Designing a nanobody against a plant ubiquitin, one trial at a time

The target is a putative ubiquitin from Mesangiospermae, the large group that holds most flowering plants. Ubiquitin is a small protein that cells attach to other proteins as a signal. The binder is a nanobody, a single antibody domain that usually grips its target with three loops, CDR1, CDR2 and CDR3. Every structure here is a computer model, and every effect on binding is calculated rather than measured in a laboratory.

Target sequence: MMLIFIKTMESKVIPLRVKSSDTIDSVKEKIFDKEKYQVNDQRLIFSGKQLDDCQTIANYNIQEKSTIHLILRTIGD
Starting nanobody: QVQLVESGGGLVQAGGSLRLSCAASGYTDSIFRMGWFRQAPGKEREGVAAMFLHDGGPLYADSVKGRFTISRDKGKNTVYLQMDSLKPEDTATYYCAALVLTDEDQISYQWGQGTQVTVSS

Backbone model:
Amino acid sequence: MMLIFIKTMESKVIPLRVKSSDTIDSVKEKIFDKEKYQVNDQRLIFSGKQLDDCQTIANYNIQEKSTIHLILRTIGD
Amino acid sequence: QVQLVESGGGLVQAGGSLRLSCAASGYTDSIFRMGWFRQAPGKEREGVAAMFLHDGGPLYADSVKGRFTISRDKGKNTVYLQMDSLKPEDTATYYCAALVLTDEDQISYQWGQGTQVTVSS
């Protein structure tokens, strides 16, 4: 388990425990469990790349204490 | 830095059409979403249409669904807003907006200067 940070456009920081083998869609489910943002509305950004649901944390070389940006798919954002 | 230039605004009769363009320049690899907002006098700025540049279909405000279409040039950082069946209520300044990752590792909007759309009855 490693600690990562999910940062929203409003600069809210959400700490999250993940495994390097976790898929991006499973990370989105963890975010939904904590914050109730719908999974289908979530877009995650790391190192200038939008993260693909089927890939893993390890595939993107995301490490301990990395910050991942969260953008919501809504018209007002 | 990203710079946005809108064009295509003007005066049109109700029921008419206009096509807005927004060209992005600068560090455009940092753009994740482009779209259009509008602001009428005395009203709050509201989102009109948007698209994510990497996935998903377009998003529209309910008030413009079926009348407005957002699109982009393939492989380019230019987006368009085709506005059909225009109504006097569509009268506003239309702003292009790009959601970007800044040098300080923050996600924020960059805004164009706006283009006026006036729909006469």

Residues are numbered sequentially along each chain. The target site combines a strand surface (R43, I45, T67, H69, I71, L72) with nearby loops (M9, F46 to G48, Q50, D52) and the tail, R73 to D77. It offers greasy patches at M9, I45 and I71, positive charge at R43 and R73, and negative charge at D52 and D77.

In the starting model, the binder's F32 and R33 in CDR1 meet the target's I45, G48 and tail backbone. F52, H54, D55, G57 and L59 in CDR2 cover R43, Q50, I71, R73 and T74. L99, D105, Q106, I107 and Y109 in CDR3 reach K7, M9, H69 and I71. Each trial mutates the working design, the best version so far. A mutation is carried forward only if it is predicted to improve binding; otherwise the next trial returns to the working design.

Trial 1 combines F32Y in CDR1, written F32->Y, with D55->V in CDR2. Together they are predicted to weaken binding severely. Before the change, F32 rests against the target's I45 and G48, while D55 forms a salt bridge with R43 and a hydrogen bond with Q50. The variant's model is too uncertain to show what replaces those contacts. Valine has no charge to offer R43, which may be part of the problem, but the pair can't be separated.

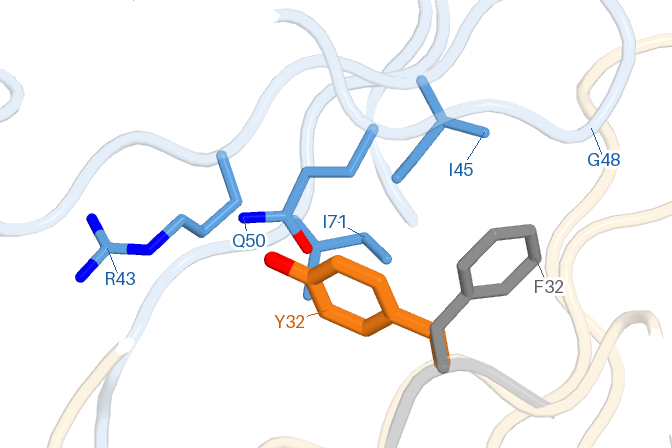
F32->Y on the binder, laid onto the starting design's pose, with the old side chain gray, the new one orange and the target's R43, I45, G48, Q50 and I71 blue. Each close-up shows one of several predicted models, with close polar atoms joined by dashes; some don't hold up in repeat predictions, and the text doesn't count them.

Trial 2 makes a single mutation in CDR2, G57->D. Computed binding goes up, and D57 joins the working design. G57 offers only a backbone hydrogen bond to the target's R73. D57 forms salt bridges with both R43 and R73, and neighboring P58 gains a backbone hydrogen bond to R73. D55 loses its salt bridge with R43 in the process. The likely reason for the gain is simple: a negative side chain now faces two positive ones.

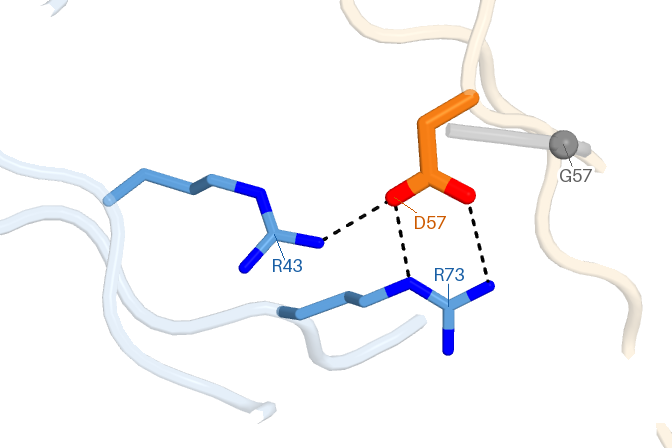
G57->D on the binder, with the target's R43 and R73.

Trial 3 turns to the next CDR2 residue, P58->T. The mutation is predicted to weaken binding. Yet T58 keeps the backbone hydrogen bond to the target's R73, F32 gains contact with I71, and R33 gains a hydrogen bond to the backbone of I75. The listed contacts don't explain the loss.

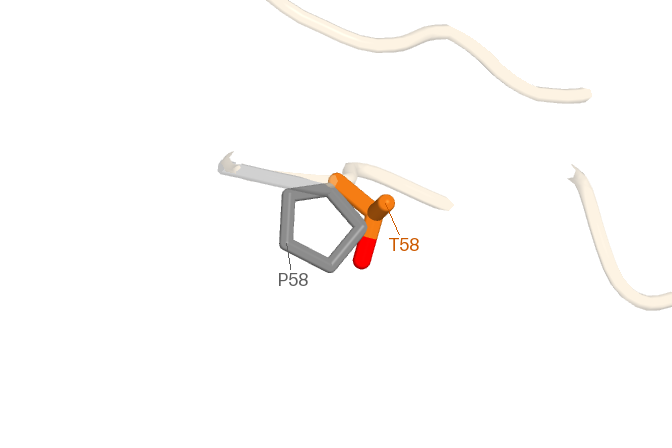
P58->T on the binder, where no target residue is close enough to be drawn.

Trial 4 tests H54->R, also in CDR2. Predicted binding is essentially unchanged, so H54 stays. The histidine touches the target's Q50 and hydrogen-bonds with D52. The arginine still touches Q50, adds a hydrogen bond to its backbone, and forms a salt bridge with D52. Positive charge suits D52, but the histidine may already serve this spot about as well.

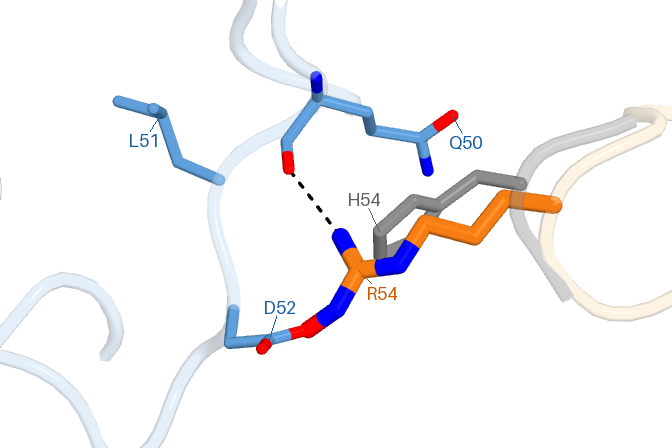
H54->R on the binder, with the target's Q50, L51 and D52.

Trial 5 pairs D57->E in CDR2 with D105->G in CDR3. The pair is predicted to bind far more weakly. E57 keeps the salt bridges with the target's R43 and R73, so charge alone doesn't account for the drop. G105 has no side chain to hydrogen-bond with H69, though its backbone now does so. Elsewhere, P58 loses its backbone hydrogen bond to R73 and I107 loses contact with M9. Glutamate's extra length may disturb the fit, but this trial can't assign the blame.

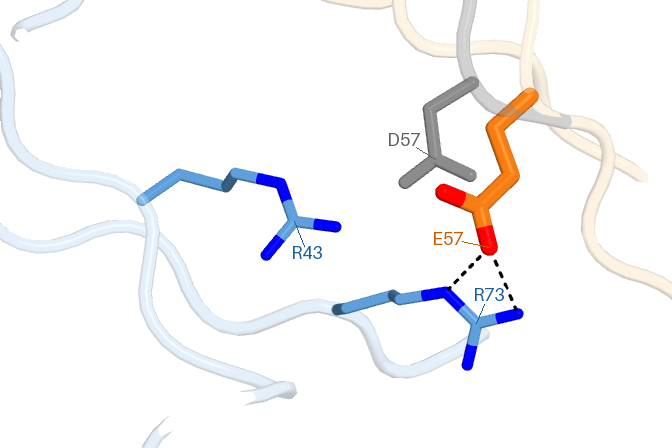
D57->E on the binder, with the target's R43 and R73.

Trial 6 makes two CDR3 mutations, L99->H and Y109->L. Computed binding goes down. L99 sits against the target's M9 and I71, whereas H99 leaves both and hydrogen-bonds to the backbone of D77. At position 109, a slight contact with M9 becomes an equally slight one with D77. L101 and D105 pick up contacts with G48 and H69. Swapping a greasy side chain for a polar one beside M9 and I71 probably contributes, though the two mutations arrive together.

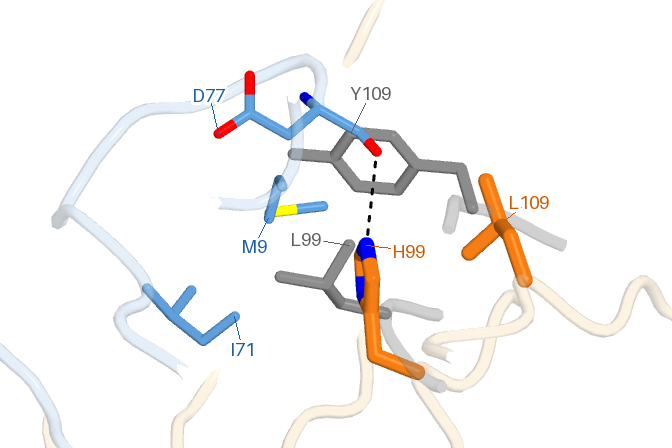
L99->H and Y109->L on the binder, with the target's M9, I71 and D77.

Trial 7 stays in CDR3 with D105->G and Y109->R. This pair is predicted to strengthen binding, and both mutations enter the working design. G105 trades the aspartate's side-chain hydrogen bond with the target's H69 for one from its backbone. Y109 makes little contact, while R109 lies against D77 and hydrogen-bonds to its backbone. L99 shifts from I71 toward D77, and R33 gains a hydrogen bond to the backbone of I75. A positive side chain near negative D77 is a plausible source of the gain, but no trial tests Y109->R alone.

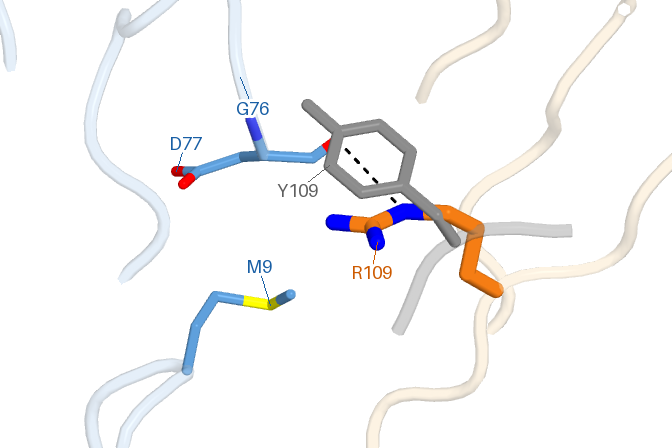
Y109->R on the binder, with the target's M9, G76 and D77.

Trial 8 joins P58->A in CDR2 with I107->L in CDR3. The result is a tie with the working design, which stays as it is. A58 keeps the backbone hydrogen bond to the target's R73, and L107 touches the same M9, H69 and I71 as the isoleucine. Leucine and isoleucine are similar in size and greasiness, which fits the small effect. F32 and L99 rearrange some of their contacts without a clear net benefit.

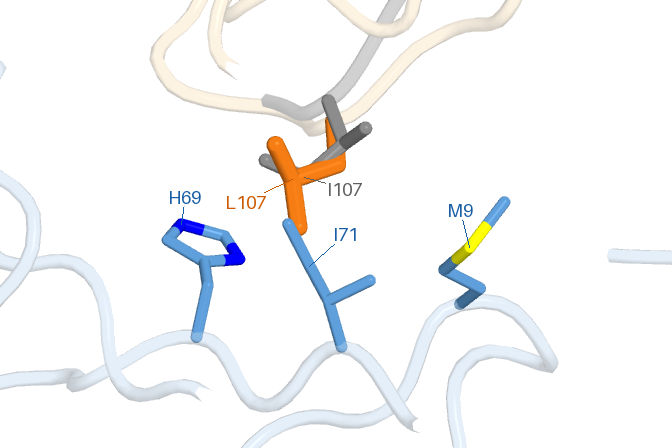
I107->L on the binder, with the target's M9, H69 and I71.

Trial 9 changes F52->S in CDR2 and R109->K in CDR3. Predicted binding falls steeply. F52 covers the target's R43, I71 and R73; S52 leaves all three and hydrogen-bonds with Q50 instead. K109 remains at the tail, with a salt bridge to D77 and a hydrogen bond to the backbone of G76. Since position 109 stays well engaged, the loss of a large greasy surface at 52 is the likelier cause.

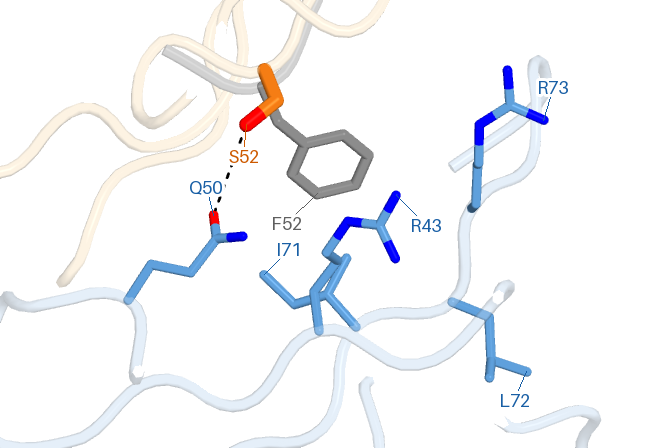
F52->S on the binder, with the target's R43, Q50, I71, L72 and R73.

Trial 10 isolates position 52 with F52->W. This single mutation is predicted to bind much more weakly. W52 still touches the target's R43 and I71 but loses R73. D57 also loses some contact with R73, although its salt bridges remain, and L99 no longer touches D77. Tryptophan is aromatic too, so its greater bulk may be what fits poorly.

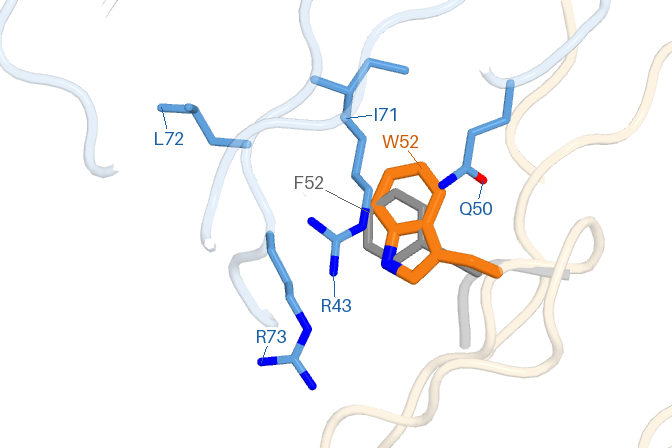
F52->W on the binder, with the target's R43, Q50, I71, L72 and R73.

Trial 11 gives CDR2 two tyrosines, F52->Y and D57->Y. Together they are expected to weaken binding drastically. The working design has F52 against the target's R43, I71 and R73, and D57 in salt bridges with both arginines. The new model is not reliable enough to reveal the replacement contacts. Losing the negative charge at 57 offers one plausible reason, but F52->Y may matter as well.

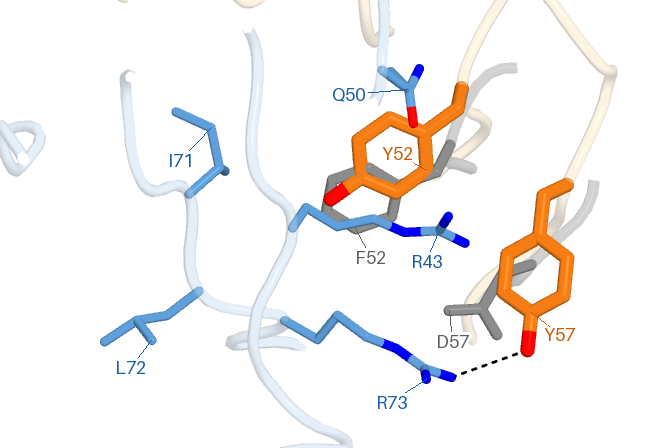
F52->Y and D57->Y on the binder, with the target's R43, Q50, I71, L72 and R73.

Trial 12 combines F52->L in CDR2 with R109->T in CDR3. Computed binding drops by a large margin. Again the model gives no dependable view of the new contacts. What is at stake is F52's cover over the target's R43, I71 and R73, and R109's place beside D77. Leucine is greasy but smaller and not aromatic, and threonine lacks arginine's charge. Either change could hurt.

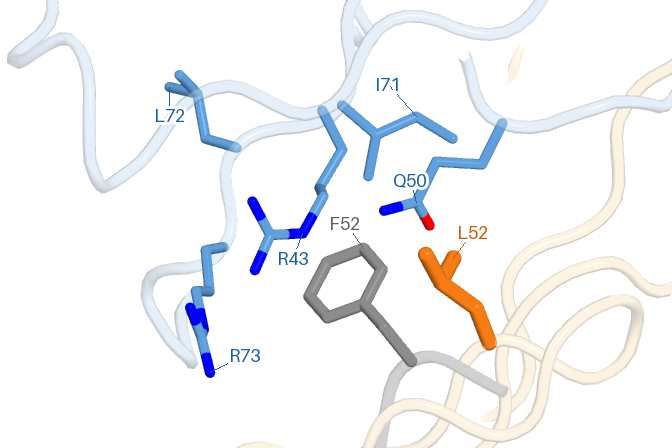
F52->L on the binder, with the target's R43, Q50, I71, L72 and R73.

Trial 13 returns to CDR3 with L101->N and G105->D. The pair is predicted to bind more tightly, and both mutations are carried forward. L101 touches the target's H69; N101 instead meets I45 and G48, and its side chain hydrogen-bonds to the backbone of S47 and G48. D105 restores the side-chain hydrogen bond with H69 while keeping the backbone one. I107 loses I71, and R109 loses its hydrogen bond to D77 but still touches it. The added polar contacts probably help, with the credit shared between two positions.

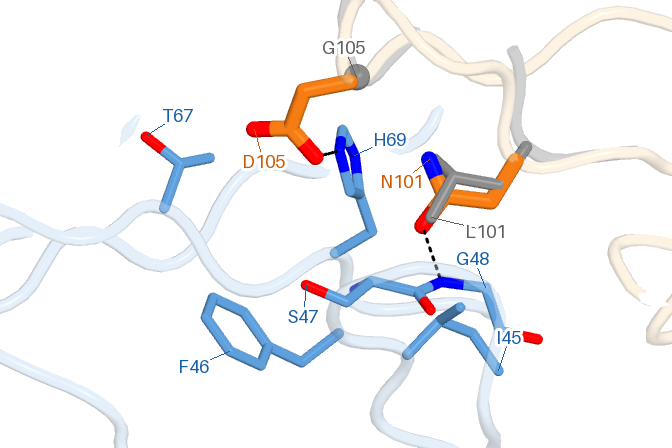
L101->N and G105->D on the binder, with the target's I45, F46, S47, G48, T67 and H69.

Trial 14 pairs F32->W in CDR1 with N101->T in CDR3. Binding is predicted to weaken. W32 keeps the target's I45 and I71 and adds G48 and K49, but T101 has no lasting contact in place of N101's links to I45, S47 and G48. D55 gains a salt bridge with R43, while H54 loses its hydrogen bond with D52. The loss of asparagine's polar contacts is a reasonable suspect, though the tryptophan may also contribute.

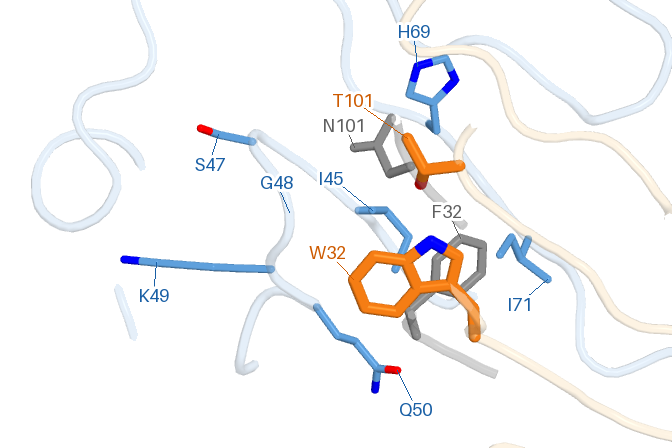
F32->W and N101->T on the binder, with the target's I45, S47, G48, K49, Q50, H69 and I71.

Trial 15 brings D57->Q in CDR2 and D105->T in CDR3. The pair is predicted to weaken binding greatly. Q57 keeps only a hydrogen bond with the target's R43, losing both salt bridges and its contact with R73. T105 grazes K7 and H69 where D105 had two hydrogen bonds with H69. D55 does regain a salt bridge with R43, but evidently not enough to compensate. Replacing negative residues with neutral ones fits the result, without showing which replacement costs more.

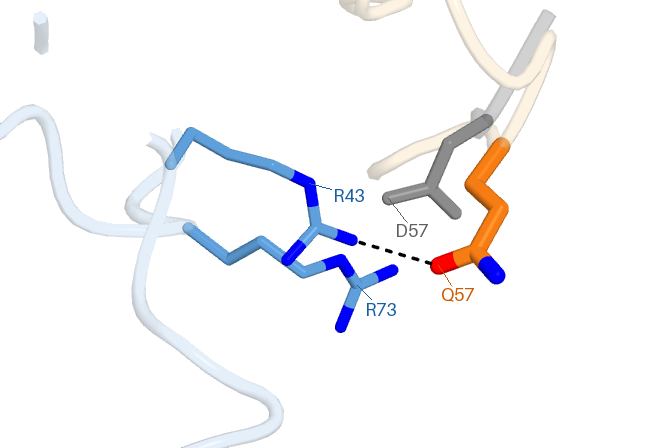
D57->Q on the binder, with the target's R43 and R73.

Trial 16 alters two CDR2 residues, F52->M and L59->Y. Computed binding goes down sharply. M52 touches only R43 on the target, giving up I71 and R73. Y59 keeps the leucine's contacts with R73, T74 and I75. N101 also loses I45 and its hydrogen bond to the backbone of S47. Methionine is greasy but not aromatic, and its reduced cover is the clearer defect, although L59->Y isn't cleared.

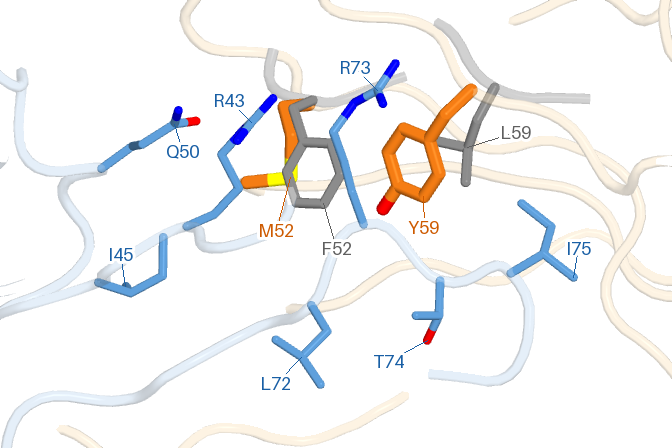
F52->M and L59->Y on the binder, with the target's R43, I45, Q50, L72, R73, T74 and I75.

Trial 17 places a charge in CDR3 with I107->D. This mutation alone is predicted to weaken binding severely. I107 sits against the target's M9 and H69, while D107 only brushes H69. R33 and R109 gain hydrogen bonds to the backbone of D77, but N101 loses those to S47 and G48. A charged side chain is a poor match for greasy M9, which probably explains much of the loss.

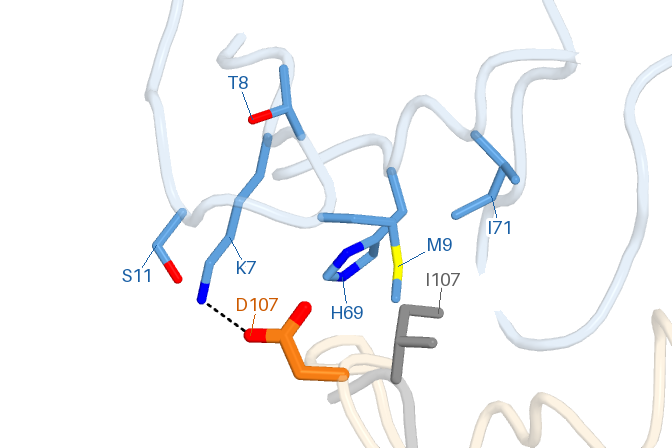
I107->D on the binder, with the target's K7, T8, M9, S11, H69 and I71.

The best design is therefore the one from trial 13. It differs from the start by G57->D, L101->N and Y109->R; position 105 ends as the original aspartate. Overall, it is predicted to bind far more tightly than the starting nanobody.

Final nanobody: QVQLVESGGGLVQAGGSLRLSCAASGYTDSIFRMGWFRQAPGKEREGVAAMFLHDGDPLYADSVKGRFTISRDKGKNTVYLQMDSLKPEDTATYYCAALVNTDEDQISRQWGQGTQVTVSS

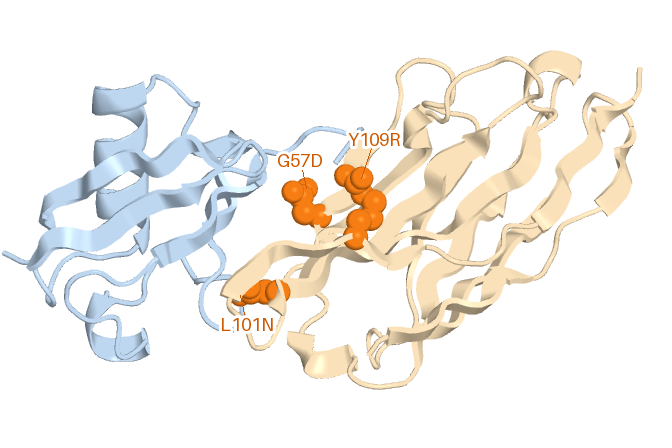
The whole final complex, with the target pale blue, the binder pale orange and the side chains that differ from the start shown as orange spheres.

For this target, the predictions favor a binder that matches each part of the site with a different chemistry. Over R43, I71 and R73, they favor phenylalanine at position 52. Tryptophan fails there on its own, and serine, tyrosine, leucine and methionine all accompany large losses, though each comes with a second mutation.

Beside the same arginines, aspartate at 57 is the preferred choice. Its arrival alone improves predicted binding, while glutamate, glutamine and tyrosine all appear in much weaker pairs. The glutamate result warns that keeping the charge may not be enough.

Near M9 and H69, position 107 calls for a greasy side chain. Isoleucine works, leucine looks tolerable in a paired trial, and aspartate is best avoided. At the tail, arginine at 109 is favored beside D77, but its benefit was never isolated.

Around I45 to G48, asparagine at 101 supplies useful polar contacts, again with shared credit. Aspartate at 105 suits H69, yet glycine also appears in an improved design, so that position seems less strict. H54 can become arginine at little predicted cost. At 58, proline is safer than threonine, even though the contacts don't say why. These are computed preferences, and only experiments can show whether the design truly binds.